Design review: a minibinder for an iron-sulfur cluster biosynthesis family protein

The binder covers a surface made largely of beta strands, including an exposed strand edge, on an iron-sulfur cluster biosynthesis family protein from Pseudomonadota. All structures and binding effects described here are computed, not measured.

Target sequence: MNNAKLVIPNCNEFMSIYGFDCEIDDAIQTVKFVNGDERVTLSFDLTVNSVRFLFYRKDCIVVDLYLEGLSELYLDENGNYLSFKFSNGLHILIKLYPQINITGTTLL

Starting binder: RRRSRLRLVLPDVSAEVVERAPFFRTADGRPVLTLTPEDDGTYVLEVDIDRVSARTPSEVLDFAIDLYNAQ

Structure prediction before any mutation:
């Protein structure tokens, strides 16, 4: 039986490490932050272990990443990045400092 | 319900990228990358991540991410 046992950090952890707004509504946990004209929304659907990453510049979506099968979420203790591991072996790193960026660390 | 994907808005793409993107395909010939010009002069690059399993996921996503980061 495929049991993807995912632990999503609670809202307090997102706020404590990064200072992000975070709320849970139904099974959707949403994390938001703004830096100048850049904006990020991360959404976790806890029923299907999906993540959607939206990155905006000047109110225009420039990145829309949607993935299912999130197996591990790591929050950098210094607030510099997040990393995501998926059941298909994909590994995504999102840098938050010095600029918001997706970096290609899918295989080392 | 929804298919896993990555969509990137690119302000510009080279002719080489336009020529290379269609080569990312499944074994049965379905596209993994699509590149669509938009009315405002930008391009939307979309990766169908569910189709990437015919190749290692990193090759296709690295191409798309590297292109985005080079903007």
């Amino acid at each position: 039986m495929n049991n993807a046992k995912l632990v999503i950090p609670n809202c307090n952890e997102f706020m404590s490490i990064y200072g992000f707004d975070c709320e849970i509504d139904d099974a959707i946990q949403t994390v938001k932050f703004v830096n100048g004209d850049e904006r990020v929304t991360l959404s976790f659907d806890l029923t299907v272990n999906s993540v959607r990453f939206l990155f905006y510049r000047k109110d225009c979506i420039v990145v829309d990443l949607y993935l299912e099968g999130l197996s591990e979420l790591y929050l950098d203790e210094n607030g510099n990045y997040l990393s995501f591991k998926f059941s298909n072996g994909l590994h995504i790193l999102i840098k938050l400092y010095p600029q918001i960026n997706i970096t290609g660390t899918t295989l080392l | 319900r929804r298919r896993s994907r990555l969509r990137l808005v690119l302000p510009d793409v080279s002719a080489e990228v336009v020529e290379r993107a269609p080569f990312f395909r499944t074994a049965d010939g379905r596209p993994v990358l699509t590149l669509t010009p938009e009315d405002d002069g930008t391009y939307v690059l979309e990766v169908d991540i569910d189709r990437v399993s015919a190749r290692t996921p990193s090759e296709v996503l690295d191409f798309a991410i590297d292109l985005y980061n080079a903007q």

The 71-residue binder pairs its first strand with target Val62, Asp64 and Tyr66, and lays its second helix across target Leu90, Ile102 and Thr106. Every swap is in the binder, and each variant builds on the incumbent, the best design so far.

The first variant changes arginine 1 to asparagine, arginine 5 to methionine and leucine 8 to alanine. Arg1 grazes target Glu68, Arg5 forms a salt bridge with target Asp64, and Leu8 rests on target Val63. The swaps are predicted to destabilize the complex greatly, leaving no reliable pose. Losing both charge pairing and hydrophobic bulk may loosen the strand.

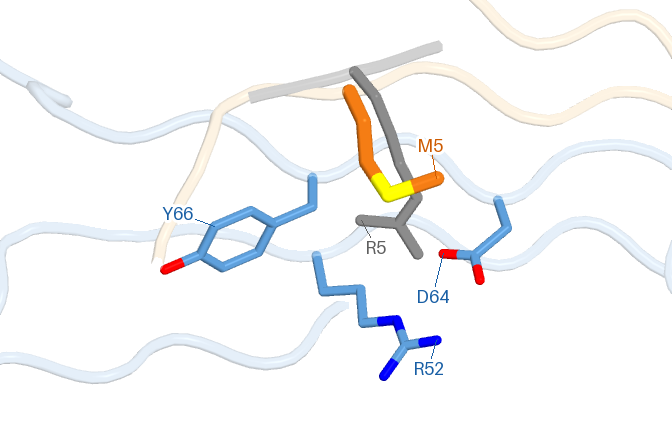
Arginine 5 to methionine, with the old side chain gray, the new one orange, and target Arg52, Asp64 and Tyr66 blue. Each close-up shows one of several predicted models, with close polar atoms joined by dashes; some don't hold up in repeat predictions, and the text doesn't count them.

Next come leucine 6 to tyrosine, serine 58 to leucine and aspartate 62 to tyrosine. Leu6 lies against target Leu65, while Ser58 and Asp62 meet target Thr106. Severe destabilization is predicted. No dependable placement emerges, perhaps because the larger side chains crowd the interface.

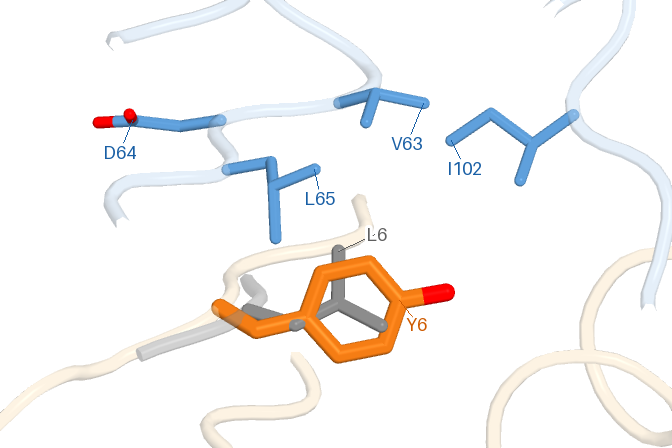
Leucine 6 to tyrosine, laid onto the earlier pose, with target Val63, Leu65 and Ile102.

Another variant takes serine 4 to glutamine, isoleucine 49 to leucine and proline 57 to glutamine. Ser4 and Ile49 touch target Leu67; Pro57 has no steady partner. This set is predicted to stabilize the complex and becomes the incumbent. Gln4 adds packing against target Glu68, Leu49 stays on target Leu67, and Gln57 hydrogen-bonds to target Asn88. The glutamines' reach may outweigh the loss of binder Arg5's salt bridge.

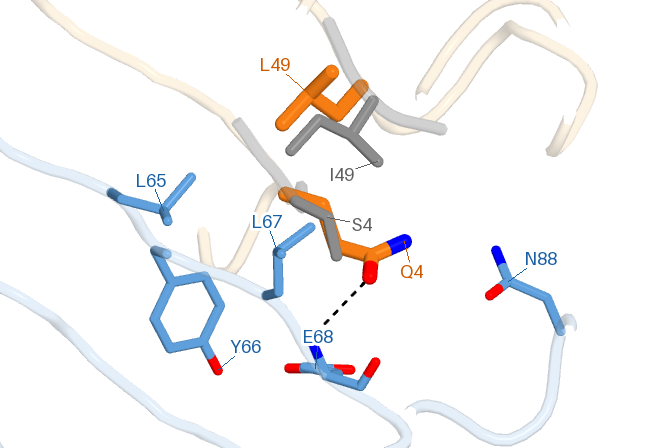
Serine 4 to glutamine and isoleucine 49 to leucine, with target Leu67, Glu68 and Asn88.

Arginine 2 to glutamine comes with arginine 3 to glutamate and leucine 61 to glutamate. Arg2 pairs with target Asp45, Arg3 brushes target Tyr66, and Leu61 covers target Leu90 and Thr105. The complex is predicted to be far less stable, with no trustworthy pose. Burying a carboxylate against a leucine is one plausible cost.

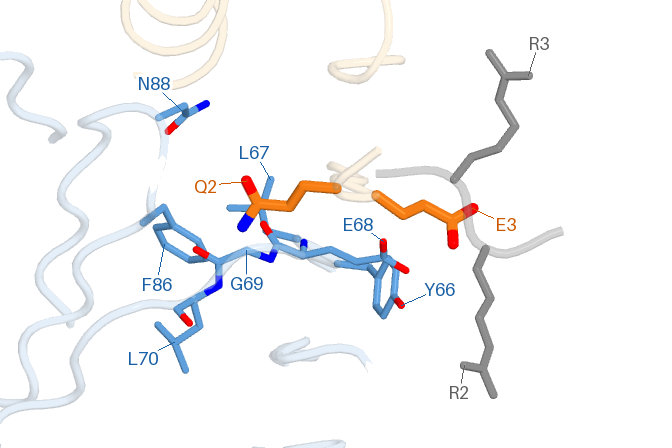
Arginine 2 to glutamine and arginine 3 to glutamate, laid onto the earlier pose, with target Tyr66 and Glu68.

Arginine 2 to alanine, valine 9 to isoleucine and serine 58 to threonine alter residues touching target Asp45, Val62 and Thr105, respectively. Together they are predicted to destabilize the complex sharply. Ile9 keeps the strand pairing, but Ala2 loses the salt bridge and Thr58 bonds to target Thr106 instead. Packing also disappears at binder Leu49 and Ala54, suggesting a less snug fit.

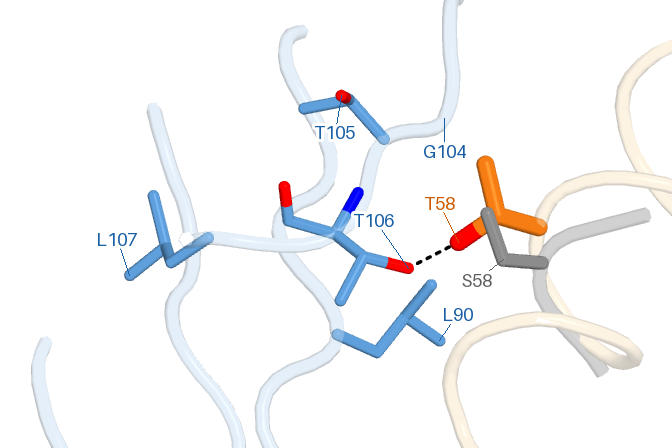
Serine 58 to threonine, with target Thr105, Thr106 and Leu107.

The next swaps are arginine 3 to asparagine, glutamine 4 to methionine and leucine 6 to histidine. Arg3 skims target Tyr66, Gln4 meets target Leu67 and Glu68, and Leu6 sits on target Leu65. The prediction is a large destabilization, without a settled pose. Histidine, like tyrosine earlier, may be too polar or rigid for position 6.

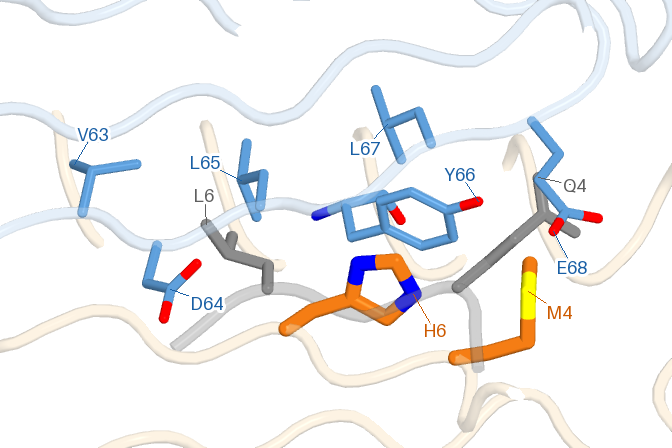
Leucine 6 to histidine and glutamine 4 to methionine, with target Leu65, Leu67 and Glu68.

Serine 58 to alanine and aspartate 62 to alanine replace residues that hydrogen-bond to target Thr105. Predicted stability is essentially unchanged, and the incumbent stays. Ala58 touches target Leu107, Ala62 hardly reaches the target, and binder Arg5 regains its salt bridge. The lost bonds seem either minor or compensated.

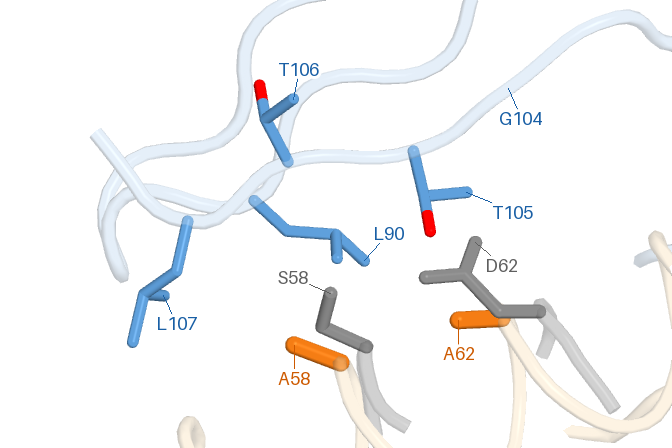
Serine 58 and aspartate 62 to alanine, with target Thr105, Thr106 and Leu107.

Arginine 2 to lysine joins glutamine 4 to lysine and leucine 61 to valine. The old residues engage target Asp45, the Glu68 backbone and Leu90, respectively. This variant is predicted to destabilize the complex. Both lysines lean on target Tyr66 without the former polar bonds, while Val61 keeps target Leu90 but loses Thr105. These losses probably add up.

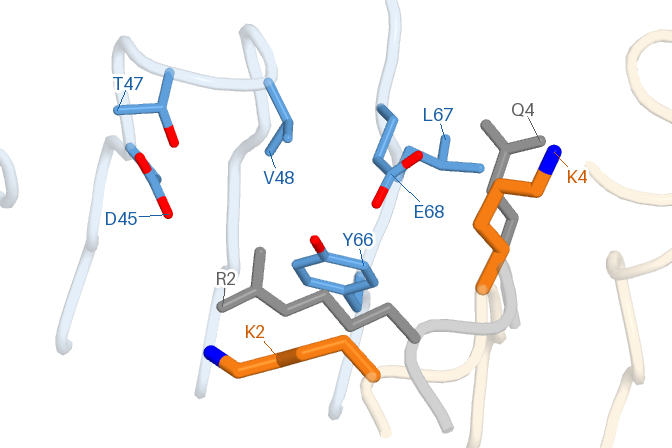
Glutamine 4 and arginine 2 to lysine, with target Asp45, Tyr66 and Glu68.

Glutamine 4 to isoleucine, alanine 54 to isoleucine and glutamine 57 to histidine follow. Gln4 bonds to target Glu68, and Ala54 and Gln57 contact target Asn88. Strong destabilization is predicted, and the pose is too uncertain to show why. Branched side chains may fit poorly here.

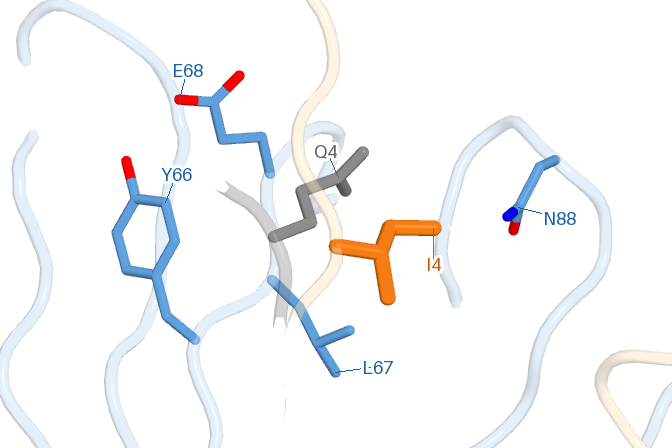
Glutamine 4 to isoleucine, with target Leu67, Glu68 and Asn88.

Another set is arginine 5 to methionine, leucine 49 to methionine and leucine 61 to aspartate, at residues resting on target Tyr66, Leu67 and Leu90, respectively. It is predicted to destabilize the complex greatly. Met5 preserves strand pairing and Met49 its packing, but Asp61 leaves target Leu90 for Thr106, and the helix sheds hydrogen bonds to the target. As with glutamate, a charge at 61 probably suits this hydrophobic spot badly.

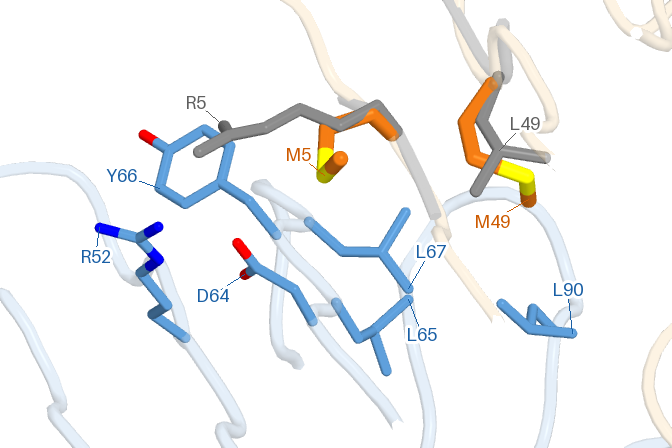
Arginine 5 and leucine 49 to methionine, with target Asp64, Tyr66 and Leu67.

Isoleucine 65 to leucine is paired with tyrosine 68 to phenylalanine. Ile65 touches target Ile102, and Tyr68 touches target Phe55 and Val63. The pair is predicted to stabilize the complex and is carried forward. Leu65 now also reaches target Thr103, and Phe68 adds target Ile102. Without its hydroxyl, the ring may settle better among nonpolar neighbours, though either swap could be responsible.

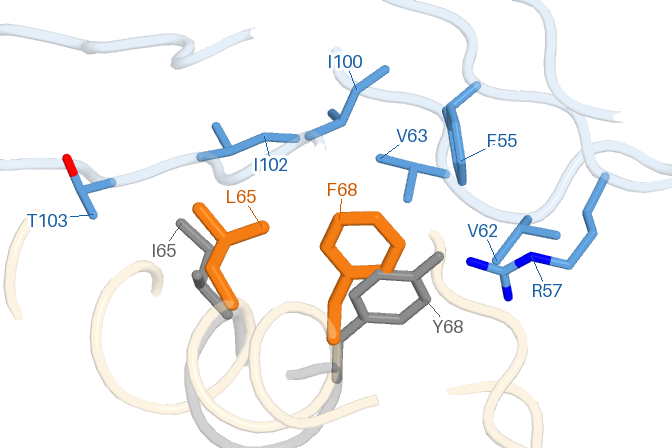
Tyrosine 68 to phenylalanine and isoleucine 65 to leucine, with target Phe55, Val63, Ile102 and Thr103.

Next are arginine 51 to alanine, alanine 54 to glycine and serine 58 to alanine. Arg51 has no lasting contact, Ala54 meets target Asn88 and Thr106, and Ser58 bonds to the backbone of target Gly104. Destabilization is predicted. Gly54 disengages and Ala58 rests on target Thr106. Since Ala58 is tolerated in an earlier variant, glycine loosening the helix is the likelier cause.

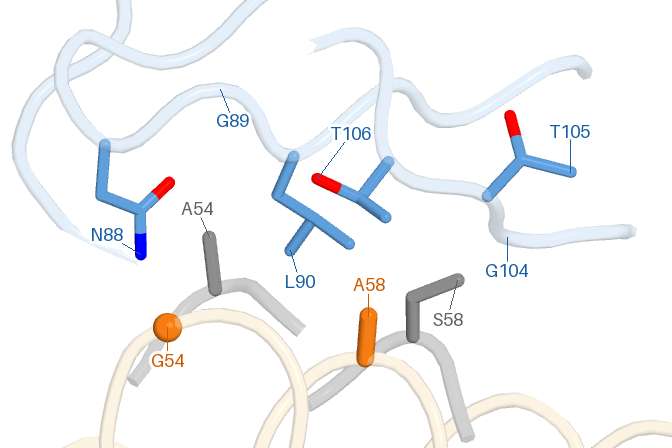
Serine 58 to alanine and alanine 54 to glycine, with target Asn88, Gly104 and Thr106.

Arginine 5 to glutamate accompanies phenylalanine 68 to leucine and glutamine 71 to methionine. Arg5 lies on target Tyr66 near Arg52, Phe68 sits among target Phe55, Val63 and Ile102, and Gln71 grazes target Arg57. The swaps are predicted to destabilize the complex. The pose shifts: Glu5 keeps only its backbone pairing, Met71 reaches target Val62 and Val63, and Leu68 loses target Phe55 and Ile102. Relieving charge repulsion apparently cannot offset the lost packing.

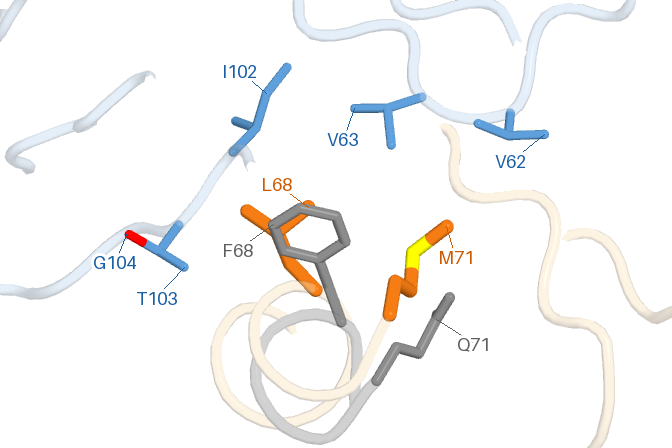
Phenylalanine 68 to leucine and glutamine 71 to methionine, the old binder laid onto the new pose, with target Val62, Val63 and Thr103.

A further variant makes arginine 5 to tyrosine, leucine 8 to phenylalanine and asparagine 69 to leucine. The old residues contact target Tyr66, Val63 and the Ile102 backbone, respectively. Predicted stability falls steeply. Tyr5 hydrogen-bonds to target Arg52 and Asp64 and Phe8 stays on target Val63, but binder Leu69 and Phe68 both lose target Ile102. The missing asparagine bond, or crowding by Phe8, may unseat the helix.

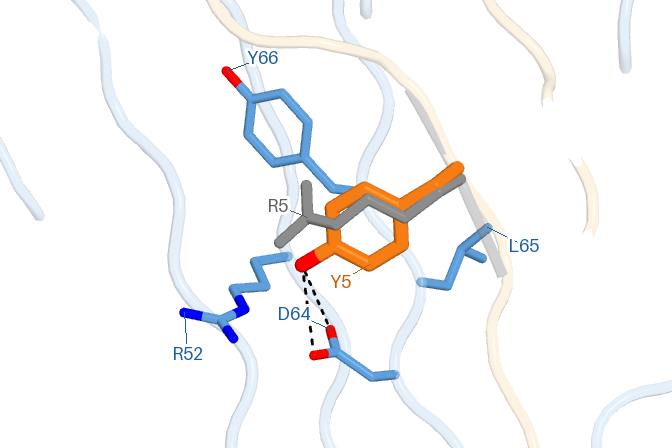
Arginine 5 to tyrosine, with target Arg52, Asp64 and Tyr66.

Glutamine 4 to leucine comes with phenylalanine 68 to tyrosine. Gln4 bonds to the backbone of target Glu68, and Phe68 occupies the patch around target Phe55. The pair is predicted to destabilize the complex strongly. Both new residues still pack against the target, but the position 4 hydrogen bond is gone. That loss and a hydroxyl in nonpolar surroundings may both contribute.

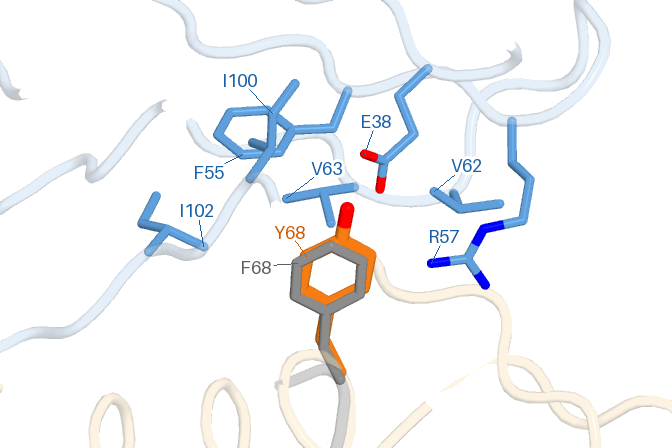
Phenylalanine 68 to tyrosine, with target Phe55, Val62, Val63 and Ile102.

Glutamine 57 to arginine is combined with valine 60 to alanine and aspartate 62 to threonine. Gln57 touches target Asn88 and Leu90; the others have no consistent partner. The variant is predicted to stabilize the complex and takes over as incumbent. Arg57 lies along target Asn88 and Leu90 and bonds to the former's backbone, Ala60 stays clear, and Thr62 brushes target Gly104. Binder Arg3 also pairs with the backbone of target Glu68. Arginine's long stem and the extended strand pairing may explain the gain.

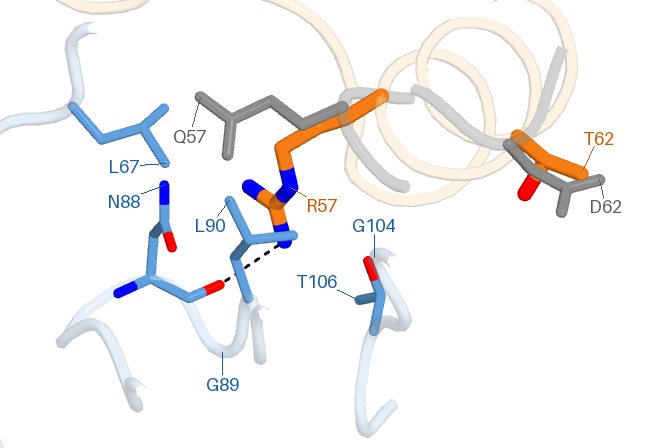
Glutamine 57 to arginine and aspartate 62 to threonine, with target Asn88, Leu90 and Gly104.

Then come arginine 51 to alanine, arginine 57 to glutamine and leucine 65 to phenylalanine. Arg51 is unengaged, Arg57 covers target Asn88 and Leu90, and Leu65 meets target Ile102 and Thr103. The complex is predicted to be destabilized. Gln57 only hydrogen-bonds to target Asn88, Phe65 touches only target Ile102, and binder Arg3 loses its pairing. Thinner helix packing is a possible reason.

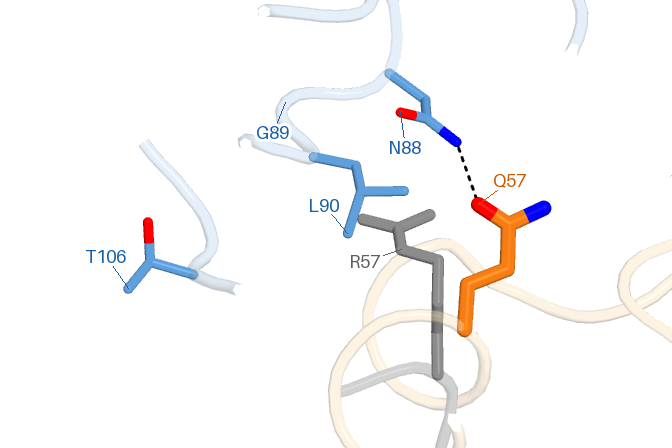
Arginine 57 to glutamine, with target Asn88, Gly89 and Leu90.

Arginine 2 to lysine, arginine 5 to lysine and arginine 57 to proline form another variant. Arg2 skims target Tyr66, Arg5 rests on it, and Arg57 holds target Asn88 and Leu90. These swaps are predicted to destabilize the complex. Lys2 approaches the like charge of target Arg52, Lys5 retains only backbone pairing, and Pro57 makes no steady contact, probably because it lacks both reach and a hydrogen-bond donor.

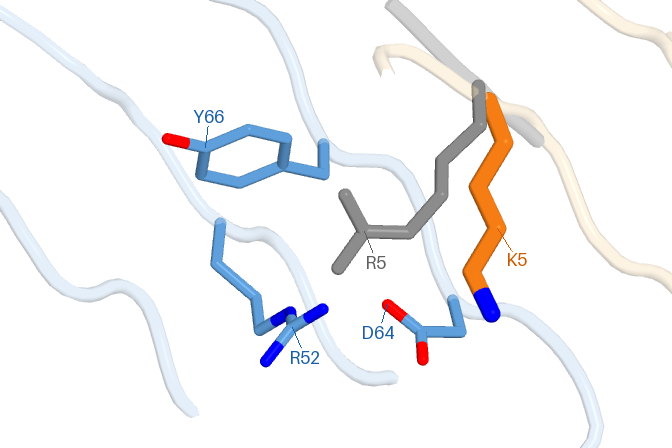
Arginine 5 to lysine, with target Arg52, Asp64 and Tyr66.

The best design carries Gln4, Leu49, Arg57, Ala60, Thr62, Leu65 and Phe68. Its interface is modelled with confidence, and its complex is predicted to be far more stable than the starting one.

Best design: RRRQRLRLVLPDVSAEVVERAPFFRTADGRPVLTLTPEDDGTYVLEVDLDRVSARTRSEALTFALDLFNAQ

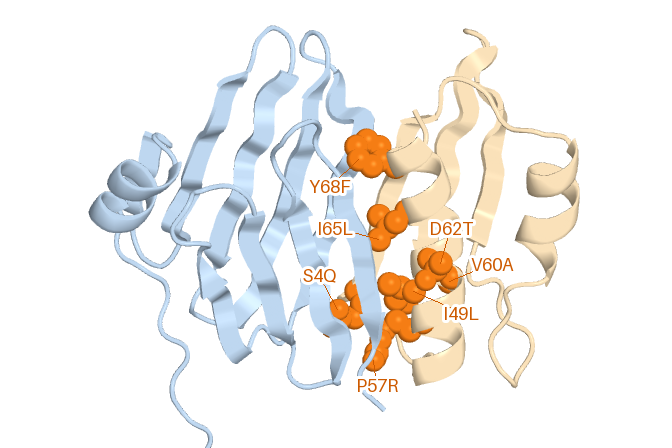
The whole final complex, target pale blue and binder pale orange, with side chains that differ from the start as orange spheres.

The predictions favor a binder strand whose backbone pairs along the target edge from Val62 to Glu68. On that strand they favor a hydrogen-bonding glutamine at 4, arginine at 5 over target Tyr66, and leucines at 6 and 8 against target Leu65 and Val63. On the helix they favor a long donor such as arginine at 57 for target Asn88, leucines at 61 and 65 for target Leu90 and Ile102, phenylalanine at 68 among target Phe55, Val63, Ile100 and Ile102, and asparagine at 69 for the target backbone. Binder position 62 appears to accept several small residues. Because swaps always come in groups, each preference is an inference, but the predictions argue against acids at 61, polar rings at 6, hydrophobic replacements at 4 or 69, glycine at 54 and proline at 57.